Client: The target is a C6 domain-containing protein from Strongyloidea, possibly just one domain of it: MMICSSAACMTCMASQVSFDKANGDPGRIDSSFRLEMPDPATGCLRLTAICTAQQGFFAFMEFNVNQGGPVENQNMGQVVEALLECMNGAWFYMGIRQVNSVQCTEAPF

The starting antibody Fv, with heavy (HC) and light (LC) chains each numbered sequentially, is: VH: EVQLVQSGPELKKPGASVKVSCKASGYTFTDYAINWVRQAPGQGLEWMGWILPDTGETTYADDFKGRFVFSLDTSVSTAYLQISSLKAEDTAVYYCERGPKYGNWGQGTLVTVSS VL: DIQVTQSPSSLSASVGDRVTITCITSTDPGYKMNWYQQKPGKVPKLLISGASKLQPGVPSRFSGSGSGTDFTLTISSLQPEDVATYYCLQISYLQWTFGQGTKVEIK

Predicted structure:
């Protein structure tokens, strides 16, 4: 089991993740994020990646261009949020997938 | 109760046109896309594309670009599928569907194209 | 181009048997995989959305699982009323692709 060291898990910056914008391709929408409070038990940094679709659409979140997305996509919701945690100076989804970019798309319900 | 009620069966000759209707009720029509799905006799399901009732925007699957046109009349909460220059291979049941999340399907419209 | 390979194309099993149907996709759909049941002469019925979410009113013997590009519909104990053709649907961006279907019959 990987253990996050206190120094290496406090050094991440949101700018290390490219939150891609809509680029004119059909169905592509802006991605965004929200900074979270650091984990109160460990001090490790956290942020939430966010895809928000328009009314009547559900959002899809993808990591690292065509490398799949979070399990939260399963909810087929208008909003997809995925928690990223700082580990060893990089942002990770569920402790195992390093995330360097986020892409959002939408499709109608 | 959400309902999608489609127009009745059509018998057409090659070269003719047909317009299938899909009248929605039980929800806000402009909030959800209408999908169209084809099923040829004895065959599987094929997604044809969707139309957005609030903007009129459409997306067509590659095999359905050209002779297949989606349209709307929002005043009566109705979506339409028009097929022009009918061919024998267009013989199929055509379904409308309110999106993949909730599973609301019309009853299907059989279009038969024969000489 | 998105491809979905559904297997088997047909199967025959006894009442009470465990039945497994698989869809393999050419790209990772991000869990956007639905499963439909179509009984003879009927319209398709959504059974499972988002790979694993059982729809209201669907018997608990149906379940969905999978991740990446491999997805499975399982019927834990086949019943006579489960005779139908089953389809997966991959939803990926603006291209939606049905599997070819699996016809399930009782021996």
């Amino acid at each position: 089991m990987m253990i996050c060291s206190s120094a290496a898990c406090m050094t991440c910056m949101a700018s290390q993740v490219s939150f891609d914008k809509a680029n004119g391709d059909p169905g592509r929408i802006d991605s965004s994020f929200r900074l979270e409070m650091p984990d109160p038990a460990t001090g490790c940094l956290r942020l939430t990646a966010i895809c928000t679709a328009q009314q009547g659409f559900f959002a899809f979140m993808e990591f690292n261009v065509n490398q799949g997305g979070p399990v939260e996509n399963q909810n087929m919701g208008q909003v997809v949020e995925a928690l990223l945690e700082c580990m060893n100076g990089a942002w990770f989804y569920m402790g195992i997938r390093q995330v360097n970019s986020v892409q959002c798309t939408e499709a109608p319900f | 109760e959400v309902q999608l009620v489609q127009s009745g069966p059509e018998l057409k000759k090659p070269g003719a046109s047909v317009k299938v209707s899909c009248k929605a009720s039980g929800y806000t029509f402009t909030d959800y896309a209408i999908n169209w799905v084809r099923q040829a006799p004895g065959q599987g399901l094929e997604w044809m594309g969707w139309i957005l009732p609030d903007t009129g925007e459409t997306t067509y699957a590659d095999d359905f670009k050209g002779r297949f046109v989606f349209s709307l009349d929002t005043s009566v909460s109705t979506a339409y599928l028009q097929i022009s220059s009918l061919k024998a291979e267009d013989t199929a049941v055509y379904y409308c569907e309110r999106g993949p999340k909730y599973g609301n399907w019309g009853q299907g419209t059989l279009v038969t194209v024969s000489s | 181009d998105i491809q979905v390979t559904q297997s088997p194309s047909s199967l025959s099993a006894s009442v009470g048997d465990r039945v497994t149907i698989t869809c393999i996709t050419s790209t990772d759909p991000g869990y956007k995989m639905n499963w439909y049941q179509q009984k003879p002469g009927k319209v398709p019925k959504l059974l499972i959305s988002g790979a694993s979410k059982l729809q209201p009113g669907v018997p608990s013997r149906f379940s969905g699982s999978g991740s990446g590009t491999d997805f499975t519909l399982t019927i834990s104990s086949l019943q006579p009323e489960d005779v139908a053709t089953y389809y997966c649907l991959q939803i990926s961006y603006l291209q939606w692709t049905f599997g070819q279907g699996t016809k399930v019959e009782i021996k």

Consultant: Every structure and binding effect here is a model's prediction, not an experimental finding.

Client: The first step pairs HC R98S with LC Y31S. R98 grazes target F109, while Y31, in CDR-L1, rests on target V71 and Q74. How does that look for binding?

Consultant: Poor; predicted binding deteriorates, and the starting design remains the lead. No reliable pose emerges. Losing the tyrosine ring may hurt, but either swap could be responsible.

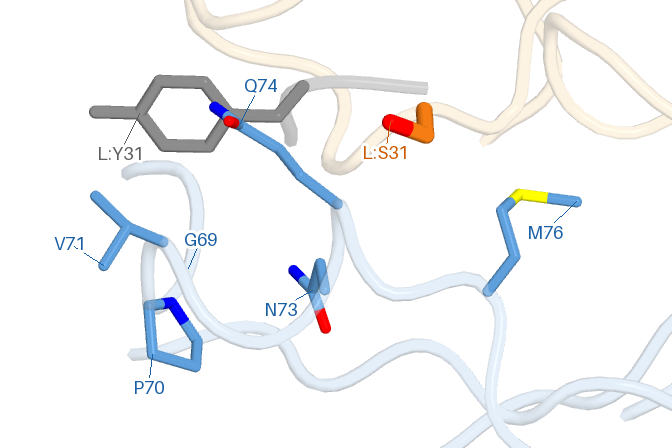
LC Y31S near target V71 and Q74, with the old side chain gray, the new one orange and target residues blue. Each close-up shows one of several predicted models, with close polar atoms joined by dashes; the text counts only contacts that most of the models share.

Client: Next come LC Y31F and HC L52K, in CDR-H2, where leucine lies against target F57 and P108. What's the effect?

Consultant: Neutral, as modelled, so neither is kept. F31 holds target V71 and Q74 and adds P70, suggesting the hydroxyl is dispensable. K52 keeps F57 but loses P108.

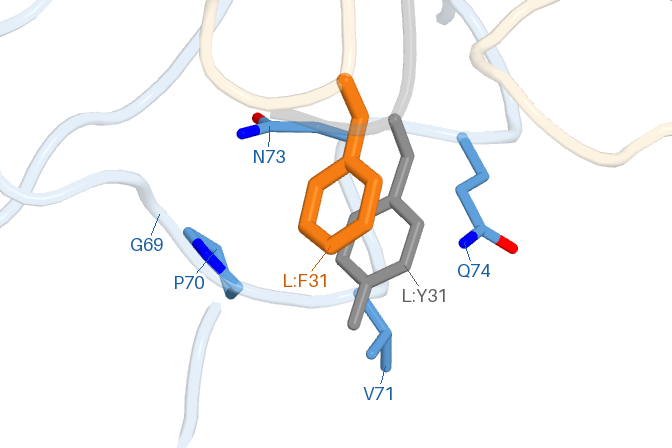
LC Y31F beside target P70, V71 and Q74.

Client: Is LC Y31R with LC L94F an upgrade over the current lead? L94, in CDR-L3, touches target P26.

Consultant: No, it's a predicted downgrade, with no dependable pose. Flexible, charged arginine may be a poor substitute for a ring against target V71, though F94 could also contribute.

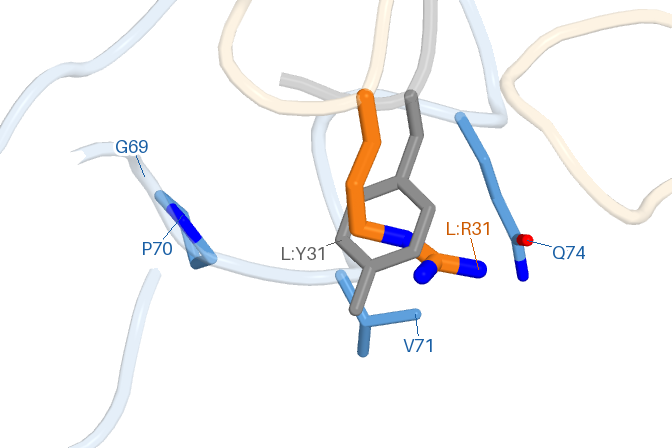
LC Y31R with target V71 and Q74.

Client: Assume HC D31T and LC Y31N, I91D and Y93F are introduced. Besides Y31's contacts, I91 sits on target F58, D31 skims target Q55 and G56, and Y93 skims target E106 and A107. Is binding predicted to drop?

Consultant: Yes, it's predicted to drop, and the pose is uncertain. A carboxylate against target F58 and the missing LC 31 ring are both plausible causes.

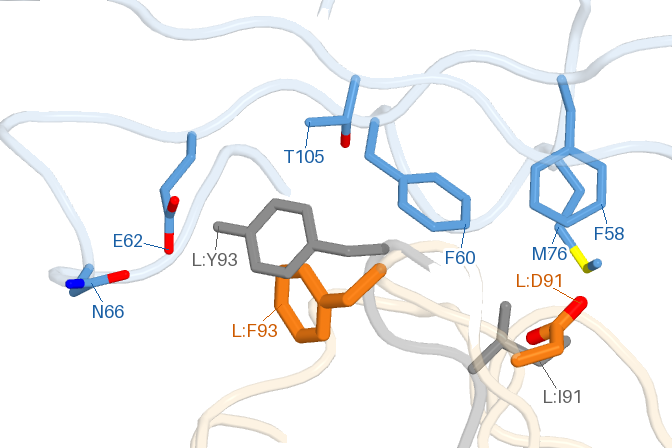
LC Y93F and I91D laid onto the earlier pose, near target F58, F60 and T105.

Client: Suppose someone swaps in HC L52Y and LC G50S. L52 meets target F57 and P108; G50, in CDR-L2, hardly reaches target Q74 and M76. Would that be an upgrade?

Consultant: No, more of a wash in the prediction, so the lead stands. Y52 hydrogen-bonds to the target's Q55 backbone and lies on G56 and F57. S50 hydrogen-bonds with target Q74 and nestles against M76. However, HC 52 gives up target P108 and HC P100 loses target M76, perhaps offsetting the gains.

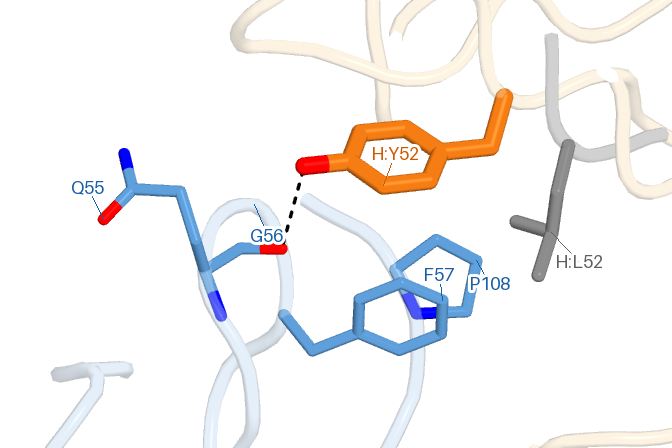
HC L52Y among target Q55, G56, F57 and P108.

Client: True or false: LC G50L alone, at that glycine near target Q74 and M76, would boost affinity.

Consultant: False; predicted affinity goes down, and no convincing pose appears. Since serine was tolerated, I infer there is room only for something small.

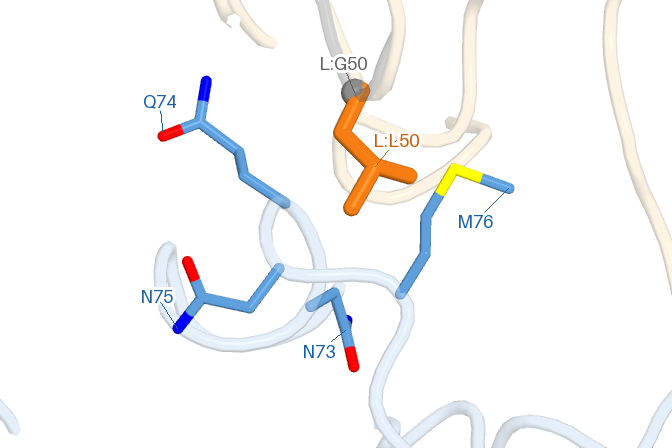
LC G50L laid onto the earlier pose, beside target Q74 and M76.

Client: Now HC D31S, P100I and K101P, plus LC Y31F. In CDR-H3, P100 contacts target F58, M76 and F109, while K101 touches the latter two and hydrogen-bonds to M76's backbone. How does this look?

Consultant: Poor; computed binding deteriorates, without a trustworthy pose. F31 was tolerated earlier, so suspicion falls on the HC swaps. Proline cannot donate lysine's hydrogen bond and may reshape the loop.

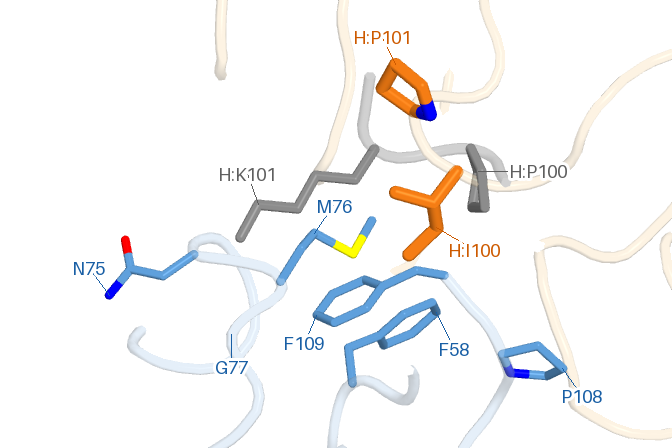
HC P100I and K101P near target F58, M76 and F109.

Client: LC W96, in CDR-L3, only brushes target P108. What does W96Y do?

Consultant: Neutral, by prediction, and it isn't adopted. Tyrosine brushes target A107 and P108, while HC P100 loses target M76. Either ring seems adequate at this marginal contact.

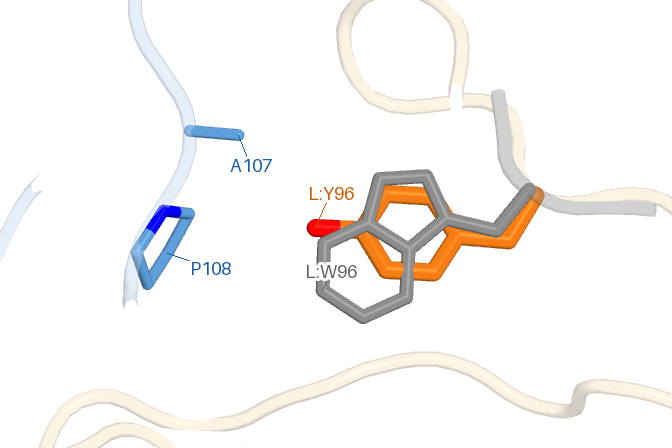
LC W96Y beside target A107 and P108.

Client: This step combines LC W96Y with LC S92D, LC L94D and HC P100V. S92 has no stable contact, L94 touches target P26, and P100 spans target F58, M76 and F109. Is it an upgrade?

Consultant: Yes, a predicted upgrade, and all these swaps enter the current lead. V100 retains only target F58, D92 grazes A107, D94 still meets P26, and Y96 stays peripheral. Those contacts don't explain the gain, and no single swap can take credit.

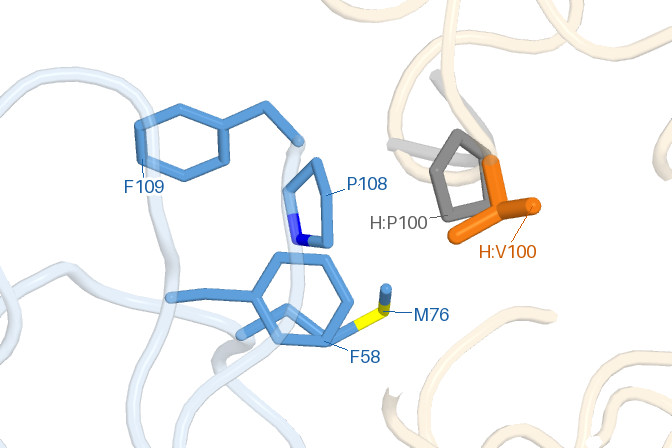
HC P100V with target F58, M76 and F109.

Client: Assume LC G30T and I91F are added. G30's backbone hydrogen-bonds to target N73, and I91 rests on target F58. Is binding predicted to drop?

Consultant: No, it's predicted to rise sharply, making this the current lead. F91 reaches target F60, M76 and A107, while T30 trades the N73 bond for contact with target E62 and G68. HC K101 moves from target M76 to F58, and LC Y93 gains target E106, though LC D28 loses a hydrogen bond to target G68. The larger ring plausibly fills a hydrophobic patch, but the swaps aren't separated.

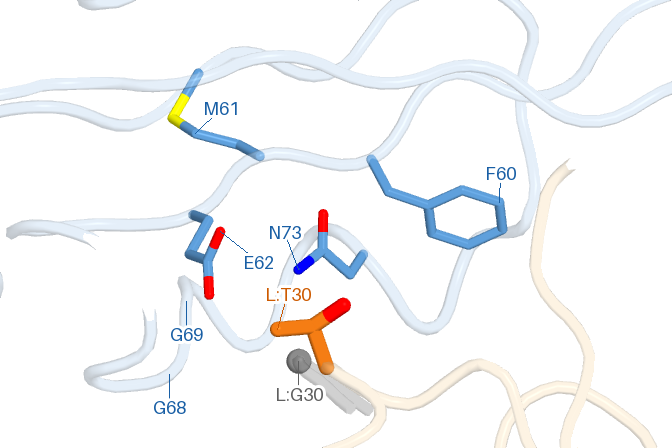
LC G30T near target E62, G68 and N73.

Client: Suppose LC T30S follows, trimming the threonine that touches target E62 and G68. Would that be an upgrade?

Consultant: Yes, a modelled upgrade, and it becomes the current lead. The backbone bond to target N73 returns, LC D28 settles on target G68, and LC Y31 gains target P70, although HC V100 leaves target F58. Dropping the methyl probably lets CDR-L1 seat better.

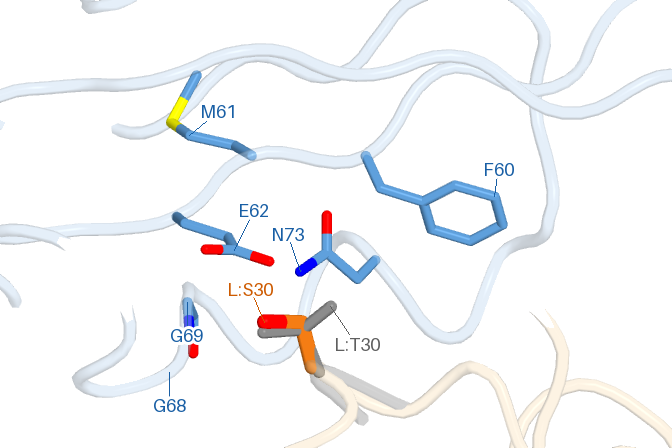
LC T30S near target E62, G68 and N73.

Client: True or false: HC A33G with LC D28G would boost affinity. A33, in CDR-H1, sits on target P108, and D28 on target G68.

Consultant: False; expected affinity falls steeply, so both are rejected. G33 forms a backbone hydrogen bond with target F109, but G28 merely skims target E62 and N66. LC S30 loses its bond to target N73, and LC F91 loses target A107. The glycines may remove useful packing and loosen their loops.

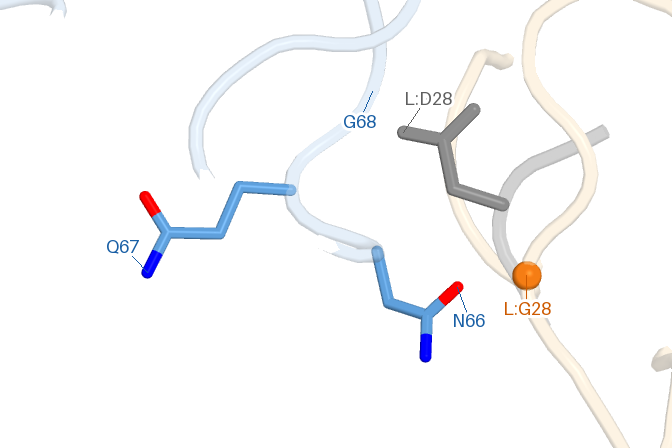
LC D28G beside target N66, Q67 and G68.

Client: How do LC D28A, S30R, S49R and K53N look? D28 meets target G68 and S30 bonds to target N73. S49, in the framework, grazes target M76, and K53 grazes target Q74 and N75.

Consultant: Very poor; predicted binding deteriorates badly, and the lead stays. R30 makes a salt bridge with target E62 and a hydrogen bond to T105, but approaches the like-charged target R28. R49 leans on target M76, while A28 and N53 make no lasting contact. The pose shifts, pulling LC Y31 off target P70 and V71, which may outweigh the new bonds.

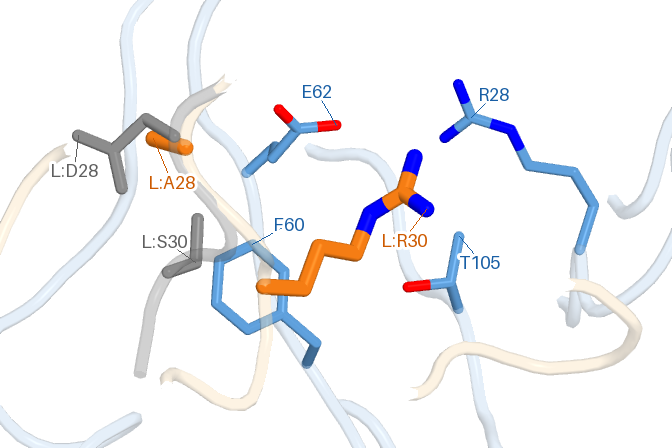
LC S30R and D28A, with the old binder laid onto the new pose, near target R28, E62 and T105.

Client: Take HC A33W with LC G50V, S52Q and Y93E. A33 touches target P108, G50 skims target Q74 and M76, S52 hydrogen-bonds to Q74, and Y93 lies across target P26, G27, F57 and E106. The effect?

Consultant: Negative, strongly so in the prediction, with no credible pose. W33 and V50 may crowd tight spaces, and E93 would replace a well-packed ring with an acid near target E106. Their shares of the loss are unclear.

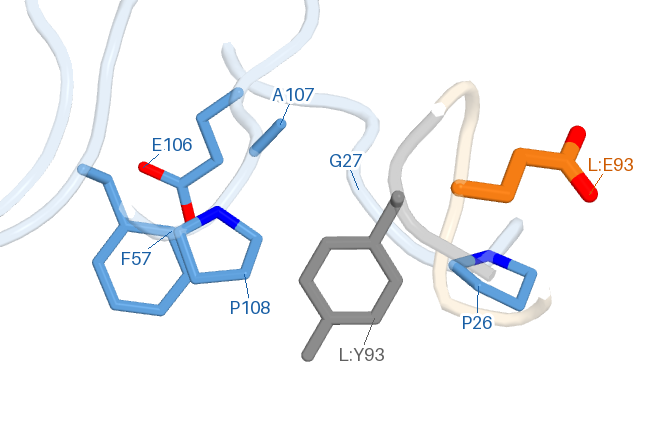
LC Y93E among target P26, G27, F57 and E106.

Client: Is LC Y31S alone an upgrade over the current lead? The tyrosine now covers target P70, V71, N73 and Q74.

Consultant: No, it's a large predicted downgrade. Serine scarcely reaches target F60 and N73, while LC D28 loses target G68 and LC F91 loses target A107. CDR-H3 regains contact with target F58 and M76 without making up the loss. This isolated swap suggests the ring anchors CDR-L1.

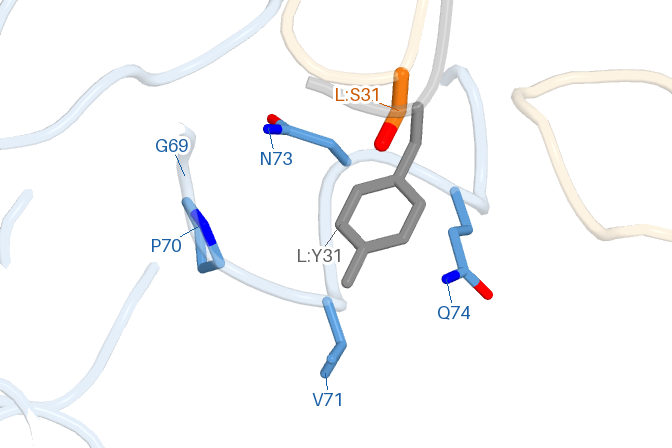
LC Y31S with target P70, V71, N73 and Q74.

Client: Which design comes out best overall?

Consultant: The lead after LC T30S, carrying HC P100V and LC G30S, I91F, S92D, L94D and W96Y. It has a confident modelled interface and is predicted to bind far better than the start: VH: EVQLVQSGPELKKPGASVKVSCKASGYTFTDYAINWVRQAPGQGLEWMGWILPDTGETTYADDFKGRFVFSLDTSVSTAYLQISSLKAEDTAVYYCERGVKYGNWGQGTLVTVSS VL: DIQVTQSPSSLSASVGDRVTITCITSTDPSYKMNWYQQKPGKVPKLLISGASKLQPGVPSRFSGSGSGTDFTLTISSLQPEDVATYYCLQFDYDQYTFGQGTKVEIK

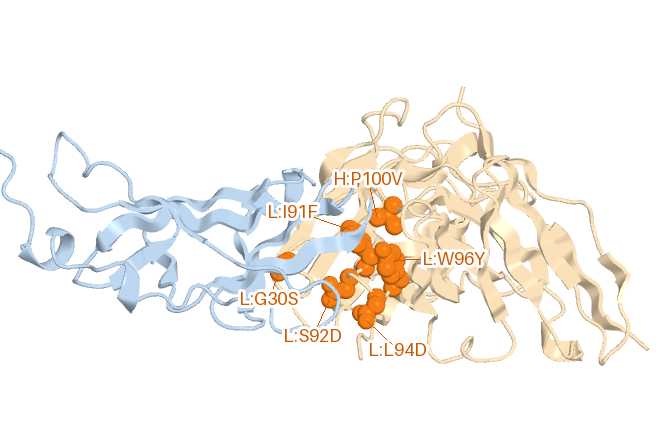
The final complex, with the target pale blue, the binder pale orange and side chains that differ from the start as orange spheres.

Client: So what does this target want from a binder?

Consultant: The predictions favor an aromatic ring at LC 31 against target P70, V71 and Q74, and serine at LC 30, whose backbone bonds to target N73. They also favor LC F91 on target F60, M76 and A107, though it arrived with another swap.

The best model keeps LC Y93 across target P26 and F57, LC D28 on target G68, LC K32 salt-bridged to target E62, and LC S52 bonded to target Q74. HC Y32, A33, W50, L52 and K101 supply mostly nonpolar packing around target F57, F58, P108 and F109. HC 52 and LC 96 appear to allow some variation.

The clearest things to avoid are shrinking LC 31 and putting bulk at LC 50. Acids at LC 91 or 93, arginine at LC 30, proline at HC 101 and changes to HC A33 or LC D28 also look unfavorable, although that evidence comes only from combined swaps.